Substitutions in a nanobody against a sigma-70 family RNA polymerase sigma factor from Cytophagales

Target sequence: MSEQVKKIIGLTCDNYELAATNTVESIRCLSVAKASLHQEFVQLIARHQKLIHSLCSLYYPLPEDRKDLFQEIVLQLWKSYPAFNYQSKVTTWLYRVALNTVFARIRKEKARPKTGPLSEKTDQLPALDSERTENSATQELYRAISQLSDEDKAIILLHLDEHSNDEIAAMMNMSRTNISTRMSRIKNRLSKLFKKEML

Starting nanobody, numbered sequentially along the chain: QVQLQESGGGLVQPGGSLRLSCAASGRISGNNAMSWFRQAPGKEREFVATAFGYDGVTFYADSVQGRFTVSRDNAKNTVYLQMNSLKPEDTAVYYCAIFETTSSGEEYQYWGQGTQVTVSS

Backbone model:
């Protein structure tokens, strides 16, 4: 009976925490469940990595570029994580840092001289990910989004991830009114592009 | 429902190498991170390394950067930790952990039982 209870307590500690009782079982659970700053950070990235990956894919179609950008985003988030106070939602801070990192990289690349072939091949290459099996509707959506401005790409991606206009405004450092206006224009433009492609 | 089994621990001399393995049974979504943590006697559990599921991006603790390499084999649901240039300070129980977010947004973490690594001159 008590050994079965100890097993249940151990399993429970894997999914939430027991704090500050000082029994051997509570010390073991606290030790196992006590999150290091790194564990909290890893969990945060794991939770949001799909959206961060989608951000990278919108701007950088080649896998190595996406991987480099994702890693840079993770490093920038980690650098600011210890100083993050809880005055704002964690997600607002996370996506603001991620978007700032993406746009800073894009601006830096636009400022460099270019001597290569046309960028059409690079800009238009779809993601060739085995997990993302070819879906005509999904591919058409990403193609339509790729035609938007860099800022409007981010706005619609955050909308599709079900963030409110207030949240998007905070993440983009824009007014709620500006987001609402842009959102209407983005949706109208996307519907015309889909309609044209589907005809 | 994911069960983790670490292997590859043991006794090694300073400067030596070990490779830890952690095999996961059960289905893991692509929205995951496979990580290594360690706990030395009398110390708090600390982060070692992680490999994220979507593109295999790795992240390391400063104390192991350049000496340890995390990698994963998604076909085998296995994460590895190659430990080179081992120091007595690396002596600890090493734990495998997996952090998963399902398509419905549910979050799970899975922990192994740990494997002992001892670096002794």
């Amino acid at each position: 009976m008590s050994e079965q209870v100890k097993k249940i307590i151990g399993l429970t500690c894997d999914n939430y925490e027991l704090a500050a009782t000082n029994t051997v079982e509570s010390i073991r659970c606290l030790s196992v469940a006590k999150a290091s700053l790194h564990q909290e950070f890893v969990q945060l990235i794991a939770r949001h990595q799909k959206l961060i990956h989608s951000l990278c894919s919108l701007y950088y179609p080649l896998p190595e570029d996406r991987k480099d950008l994702f890693q840079e985003i993770v490093l920038q988030l980690w650098k600011s994580y210890p100083a993050f106070n809880y005055q704002s939602k964690v997600t607002t801070w996370l996506y603001r840092v991620a978007l700032n990192t993406v746009f800073a990289r894009i601006r830096k690349e636009k400022a460099r001289p270019k001597t290569g072939p046309l960028s059409e091949k690079t800009d238009q290459l779809p993601a060739l990910d085995s997990e993302r099996t070819e879906n005509s509707a999904t591919q058409e959506l990403y193609r339509a989004i790729s035609q938007l401005s860099d800022e409007d790409k981010a706005i619609i991606l955050l909308h599709l991830d079900e963030h409110s206009n207030d949240e998007i405004a905070a993440m983009m450092n824009m007014s709620r009114t500006n987001i609402s206006t842009r959102m209407s224009r983005i949706k109208n433009r996307l519907s015309k592009l889909f309609k044209k492609e589907m005809l | 429902q994911v069960q983790l089994q670490e292997s590859g621990g043991g006794l090694v001399q300073p400067g030596g190498s070990l490779r830890l393995s952690c095999a996961a049974s059960g289905r893991i979504s692509g929205n995951n991170a496979m990580s290594w943590f360690r706990q030395a006697p009398g110390k708090e559990r600390e982060f070692v390394a992680t490999a994220f599921g979507y593109d295999g991006v790795t992240f390391y603790a400063d104390s192991v950067q350049g000496r340890f390499t995390v990698s994963r084999d998604n076909a085998k649901n296995t994460v590895y930790l190659q430990m080179n240039s081992l120091k007595p300070e690396d002596t600890a129980v090493y734990y495998c952990a997996i952090f998963e977010t399902t398509s419905s947004g549910e979050e799970y973490q899975y922990w192994g039982q740990g494997t002992q690594v001892t670096v002794s001159s």

All structures and outcomes here are computed predictions, not experimental measurements.

Step 1. In simulations of the complex, the F52->P variant is predicted to bind far less favorably than the baseline, which is the starting nanobody. F52, in CDR2, packs against target I45, and with proline no reliable pose emerges. Losing a large hydrophobic ring while constraining the backbone probably undermines the loop's fit.

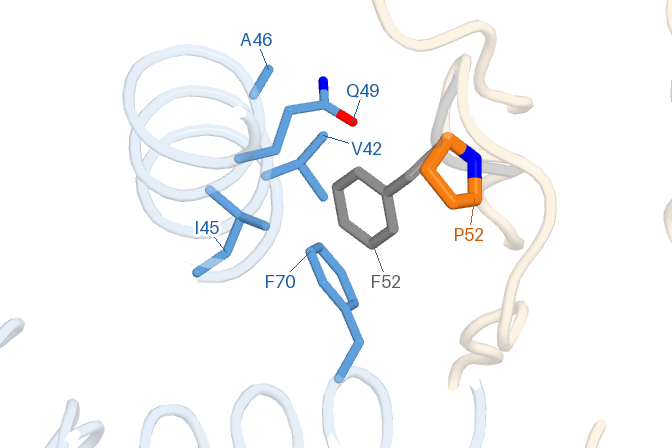
F52->P overlaid on the baseline pose near target V42, I45 and A46, with the old side chain gray, the new one orange and target residues blue. These views use one predicted model apiece and draw its polar contacts as dashes; the description keeps to bonds found in a majority of the models.

Step 2. With G53->P + D55->N + T101->N, predicted binding comes out much weaker. In CDR2, the G53 backbone hydrogen-bonds to target Q49, while D55 grazes target H53, R66, K67 and F70. T101, in CDR3, rests against target R47. The variant has no dependable placement. Proline could distort the loop, but the three effects cannot be separated.

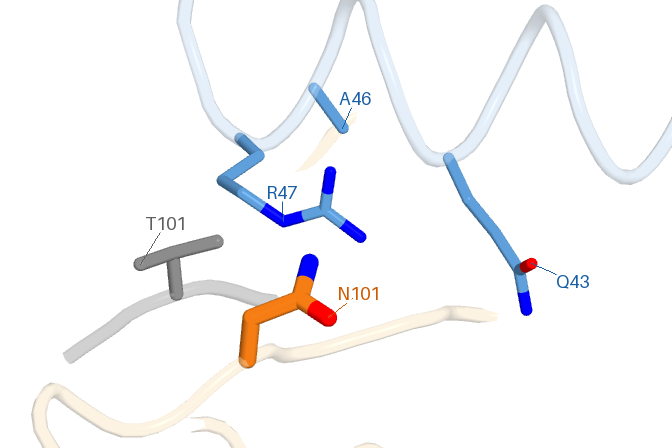
T101->N overlaid on the baseline pose near target Q43, A46 and R47.

Step 3. The model suggests that N32->K greatly hinders recognition of the target. N32, in CDR1, makes a backbone hydrogen bond to target Q49. Lysine could make that bond too, yet the pose becomes uncertain, so its length or positive charge may be the problem.

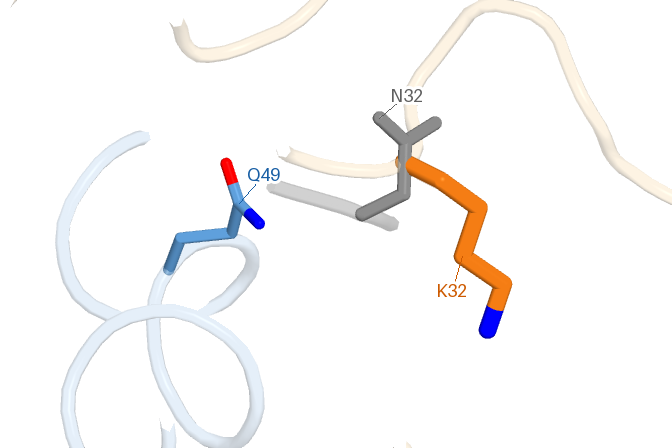
N32->K overlaid on the baseline pose beside target Q49.

Step 4. Y54->D is predicted to be highly detrimental to binding. Y54, in CDR2, lies against target Q49 and K50 and hydrogen-bonds to Q49 through its backbone. Aspartate gives no convincing pose, suggesting that a negative charge near the lysine cannot replace the ring's broad surface.

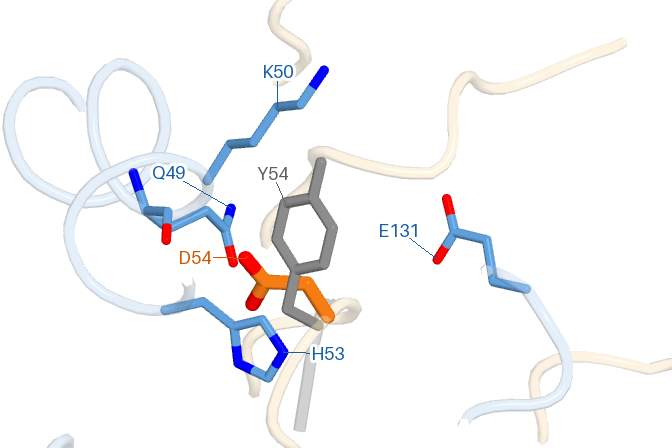
Y54->D overlaid on the baseline pose near target Q49, K50 and H53.

Step 5. Should F52->Y be adopted, the target is expected to be held far more weakly. Tyrosine only adds a hydroxyl to the ring touching target I45, but the model can no longer place the binder confidently. This hydrophobic spot may lack room or a partner for a polar group.

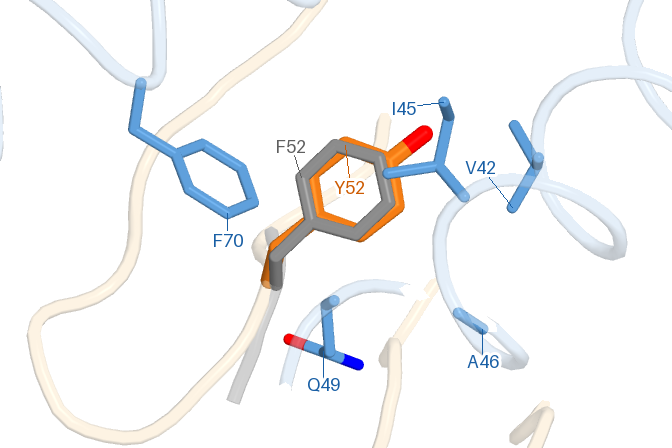
F52->Y overlaid on the baseline pose near target V42, I45 and F70.

Step 6. Here's the takeaway for T50->D + D55->H + F59->L: predicted binding deteriorates sharply. All three are in CDR2, where T50 touches target V42, D55 makes only glancing contacts, and F59 nestles against target H38, F41, L75 and W78. No clear pose survives. A charge beside valine and a smaller residue among aromatics are both plausible costs.

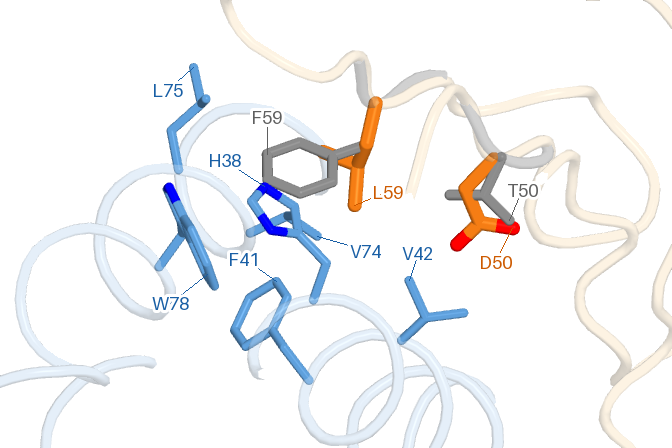
F59->L and T50->D overlaid on the baseline pose near target H38, F41, V42 and W78.

Step 7. In simulations, the G53->S variant is predicted to bind more favorably than the baseline. Serine keeps the backbone hydrogen bond to target Q49 and adds another through its hydroxyl. Nearby, binder F52 gains contact with target A46, and binder D55 forms a salt bridge with target R66. The extra bond may help seat the whole loop. This becomes the baseline.

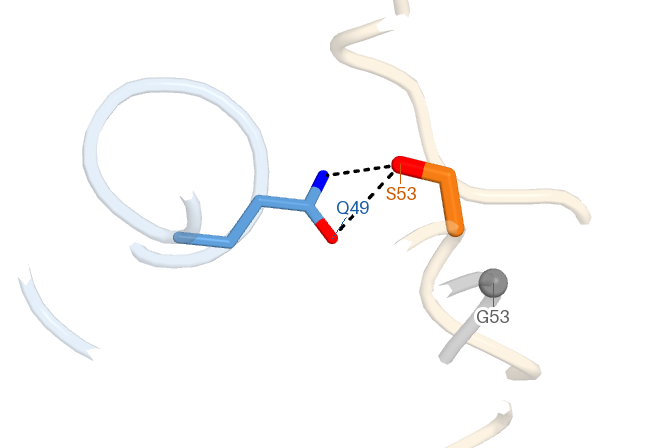
G53->S beside target Q49.

Step 8. With Q109->E, computed binding comes out stronger. Q109, in CDR3, hydrogen-bonds to target Q39, whereas glutamate reaches both Q39 and Q43. A carboxylate accepts hydrogen bonds well, which likely suits this pair of amides. The baseline now carries S53 and E109.

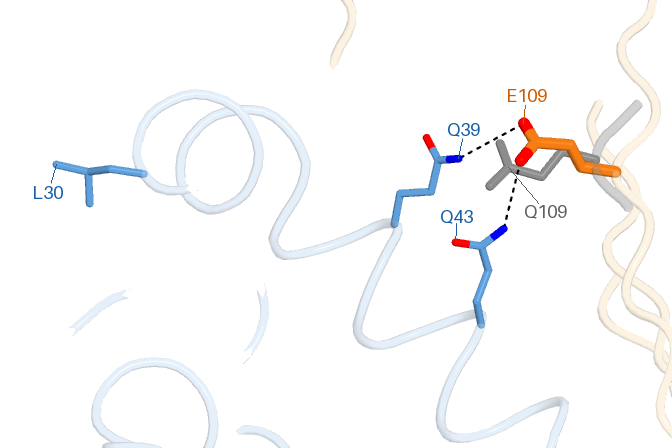
Q109->E near target Q39 and Q43.

Step 9. The model suggests that Y54->N + F99->E + E107->Q severely hinders recognition. Y54 covers target Q49, K50 and H53. In CDR3, F99 packs against target Q39, V42 and Q43, and E107 forms a salt bridge with target R47. Two rings and that charge pair go at once, so the lack of a reliable pose cannot be pinned on any one.

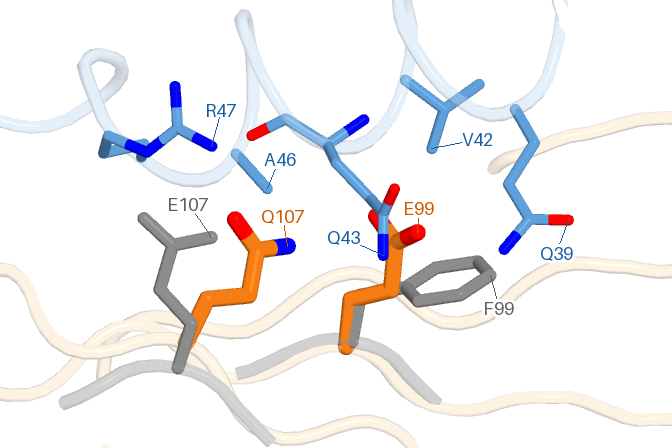
F99->E and E107->Q overlaid on the baseline pose near target Q39, V42, Q43 and R47.

Step 10. N31->Y is predicted to be very harmful to binding. In this baseline, N31 in CDR1 hydrogen-bonds to target Q49. Tyrosine leaves the pose unresolved, perhaps because its large ring cannot reproduce the geometry of a compact amide.

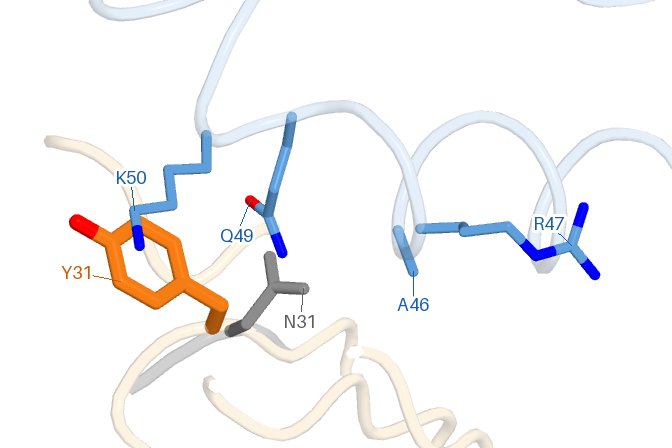
N31->Y near target R47, Q49 and K50.

Step 11. Should Y54->D + G56->R + F59->P be adopted, the modelled hold on the target is far weaker. Y54 loses its ring, and so does F59, which here contacts target H38, F41, V74 and W78. G56, in CDR2, only brushes target K67, where arginine could bring like charges together. No credible pose results, though Y54->D was already damaging alone in step 4.

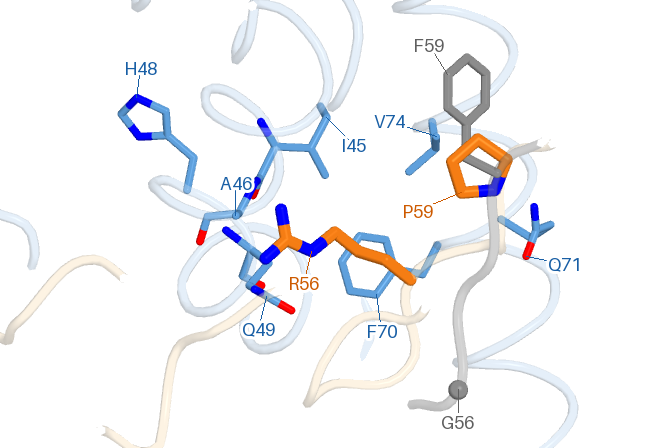
F59->P and G56->R overlaid on the baseline pose near target I45, F70, Q71 and V74.

Step 12. For N31->S, the takeaway is that predicted binding drops steeply. Serine is small and polar, yet it too yields no trustworthy pose. Bulk therefore cannot be the whole story here, and serine may be too short to replace the asparagine's bond to target Q49.

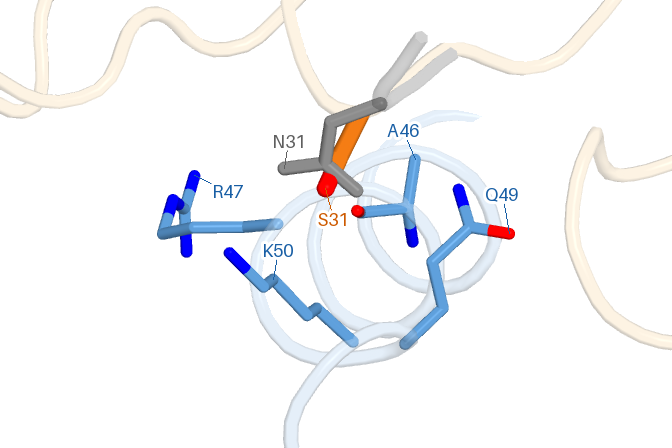
N31->S overlaid on the baseline pose near target R47, Q49 and K50.

Step 13. In simulations, the F52->H + Y54->W + D55->E variant is expected to bind far less favorably. F52 now sits against target V42, I45 and A46, Y54 covers target Q49, K50 and H53, and D55 bonds to target H53 and R66. The replacements keep the rings and the charge, but the pose is uncertain. Exact shape and polarity may matter, although no single substitution can be blamed.

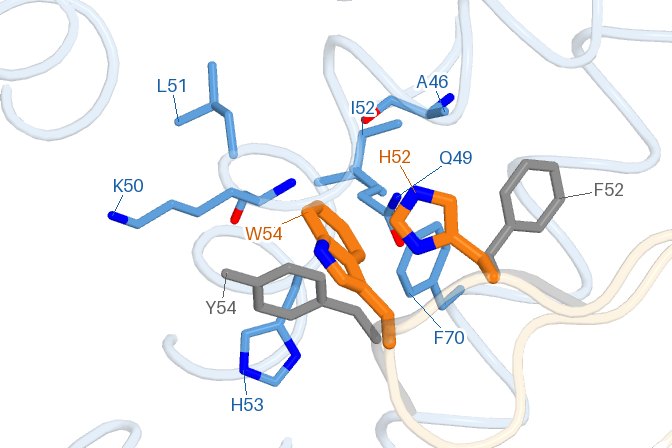
Y54->W and F52->H overlaid on the baseline pose near target A46, Q49, K50 and H53.

Step 14. With N31->T, predicted binding comes out much weaker. Threonine is close to asparagine in size, but offers no well-defined pose in place of the one bonded to target Q49. Together with tyrosine and serine, this points to a need for the amide itself.

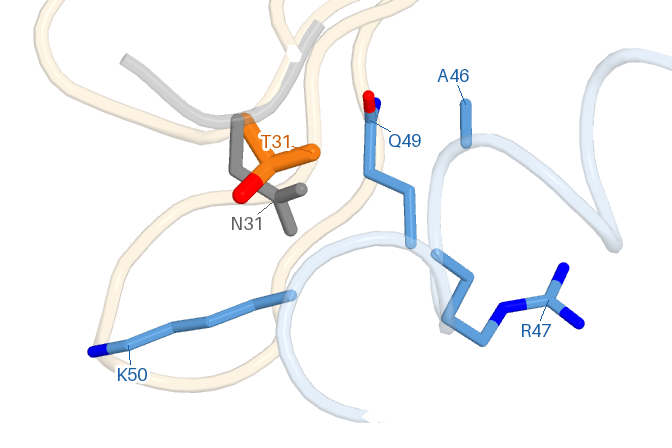
N31->T overlaid on the baseline pose near target R47, Q49 and K50.

Step 15. The model suggests that D55->T strongly impairs recognition. D55 hydrogen-bonds to target H53, packs against target R66 and K67, and forms a salt bridge with R66. Neutral threonine cannot make that bridge and gives no reliable placement, so the acid probably helps anchor CDR2 on this basic patch.

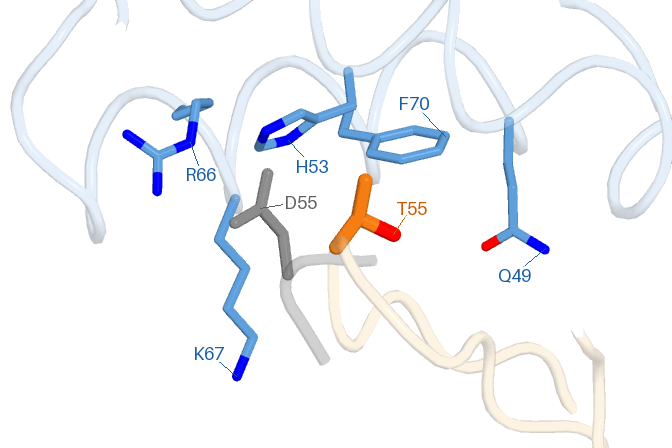
D55->T overlaid on the baseline pose near target H53, R66 and K67.

Step 16. On its own, F59->L is predicted to be very detrimental. F59 fits against target H38, F41, V74 and W78. Leucine is also hydrophobic, but the model finds no convincing pose for it. This largely aromatic cluster seems to call for a broad, flat ring.

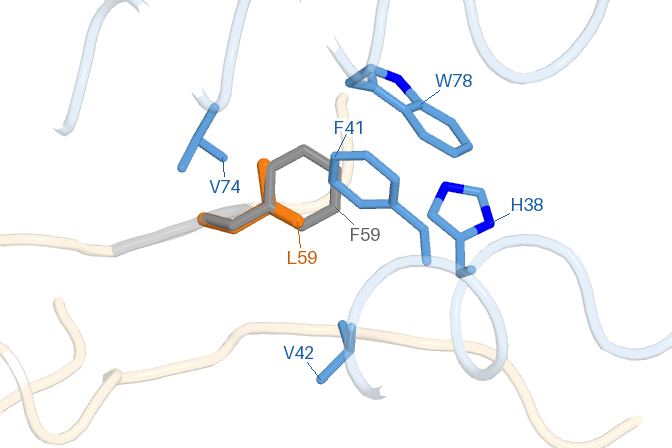
F59->L overlaid on the baseline pose near target H38, F41, V74 and W78.

Step 17. Should G30->S + S53->N + T102->P be adopted, the target is expected to be held more tightly. S30, in CDR1, lightly touches target Q49, where glycine had no steady contact. N53 keeps the backbone bond to Q49 but loses serine's additional one, and position 102, in CDR3, makes no lasting contact either way. The pose shifts, with binder F59 gaining target V42 and binder E109 losing its bond to target Q43. These contacts do not explain the gain. Stiffer loops might, but no substitution is isolated. All three join the baseline.

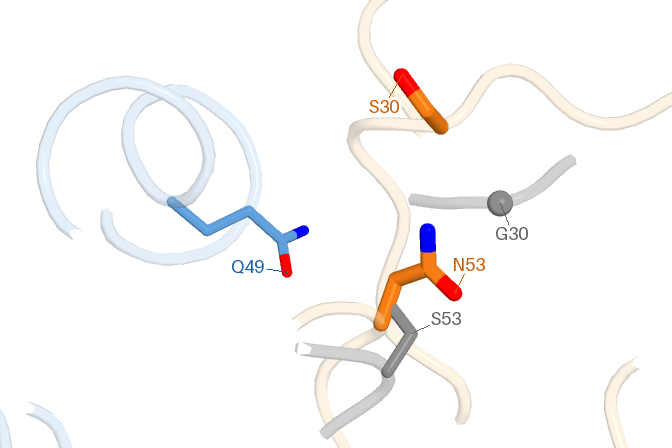
S53->N and G30->S beside target Q49.

Step 18. The takeaway for T50->W is that predicted binding deteriorates badly. Tryptophan keeps threonine's contact with target V42 and adds target F41, but the pose moves. Binder V57 gains target K67, and binder E109 regains its bond to target Q43. However, binder F52 loses target V42 and A46, and binder Y54 loses its backbone bond to target Q49. The large ring probably displaces CDR2 from more valuable contacts.

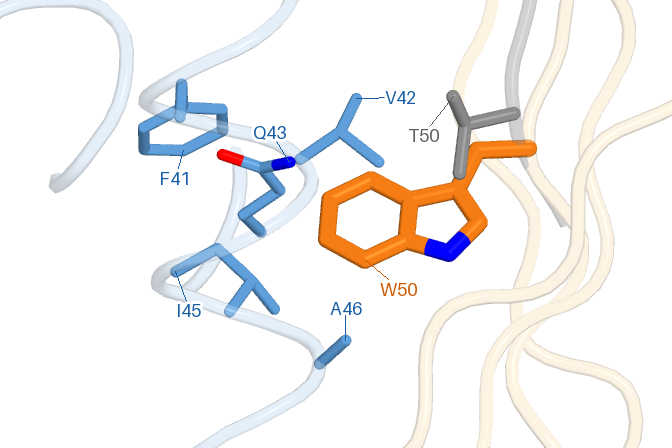
T50->W near target F41, V42, I45 and A46.

The best design is the baseline from step 17, carrying G30->S + G53->N + T102->P + Q109->E relative to the start. It is predicted to bind far better than the starting nanobody, with a confidently modelled interface.

Final sequence: QVQLQESGGGLVQPGGSLRLSCAASGRISSNNAMSWFRQAPGKEREFVATAFNYDGVTFYADSVQGRFTVSRDNAKNTVYLQMNSLKPEDTAVYYCAIFETPSSGEEYEYWGQGTQVTVSS

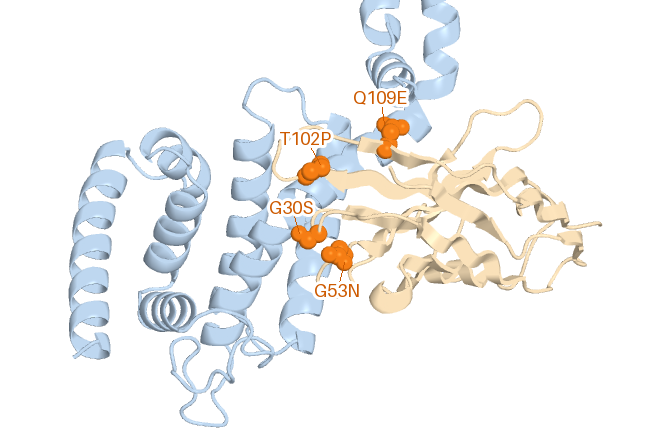
The final complex, with the target pale blue, the binder pale orange and side chains that differ from the start as orange spheres.

On this helical site, the predictions favor phenylalanine at binder positions 52 and 59, against target V42, I45 and A46 and target H38, F41, V42 and W78 respectively, with a compact residue such as threonine at 50. Binder F37, F47 and F99 extend the packing around target H38, Q39, V42 and Q43, though none is tested alone.

Target Q49 is the polar hub, bonding to the backbones of binder N32, N53 and Y54. The predictions favor keeping Y54's ring and the asparagines at 31 and 32, with N31 bonding to the target R47 backbone in the final pose. Position 53 accommodates serine or, in combination, asparagine. Acids suit the surrounding polar residues: binder D55 at target H53 and R66, E109 at target Q39, and, on less direct evidence, E107 at target R47.

The predictions argue against proline or a polar ring at binder position 52, extra bulk at 50, lysine at 32, shrinking the aromatics at 54 or 59, replacing N31, and removing the charge at 55.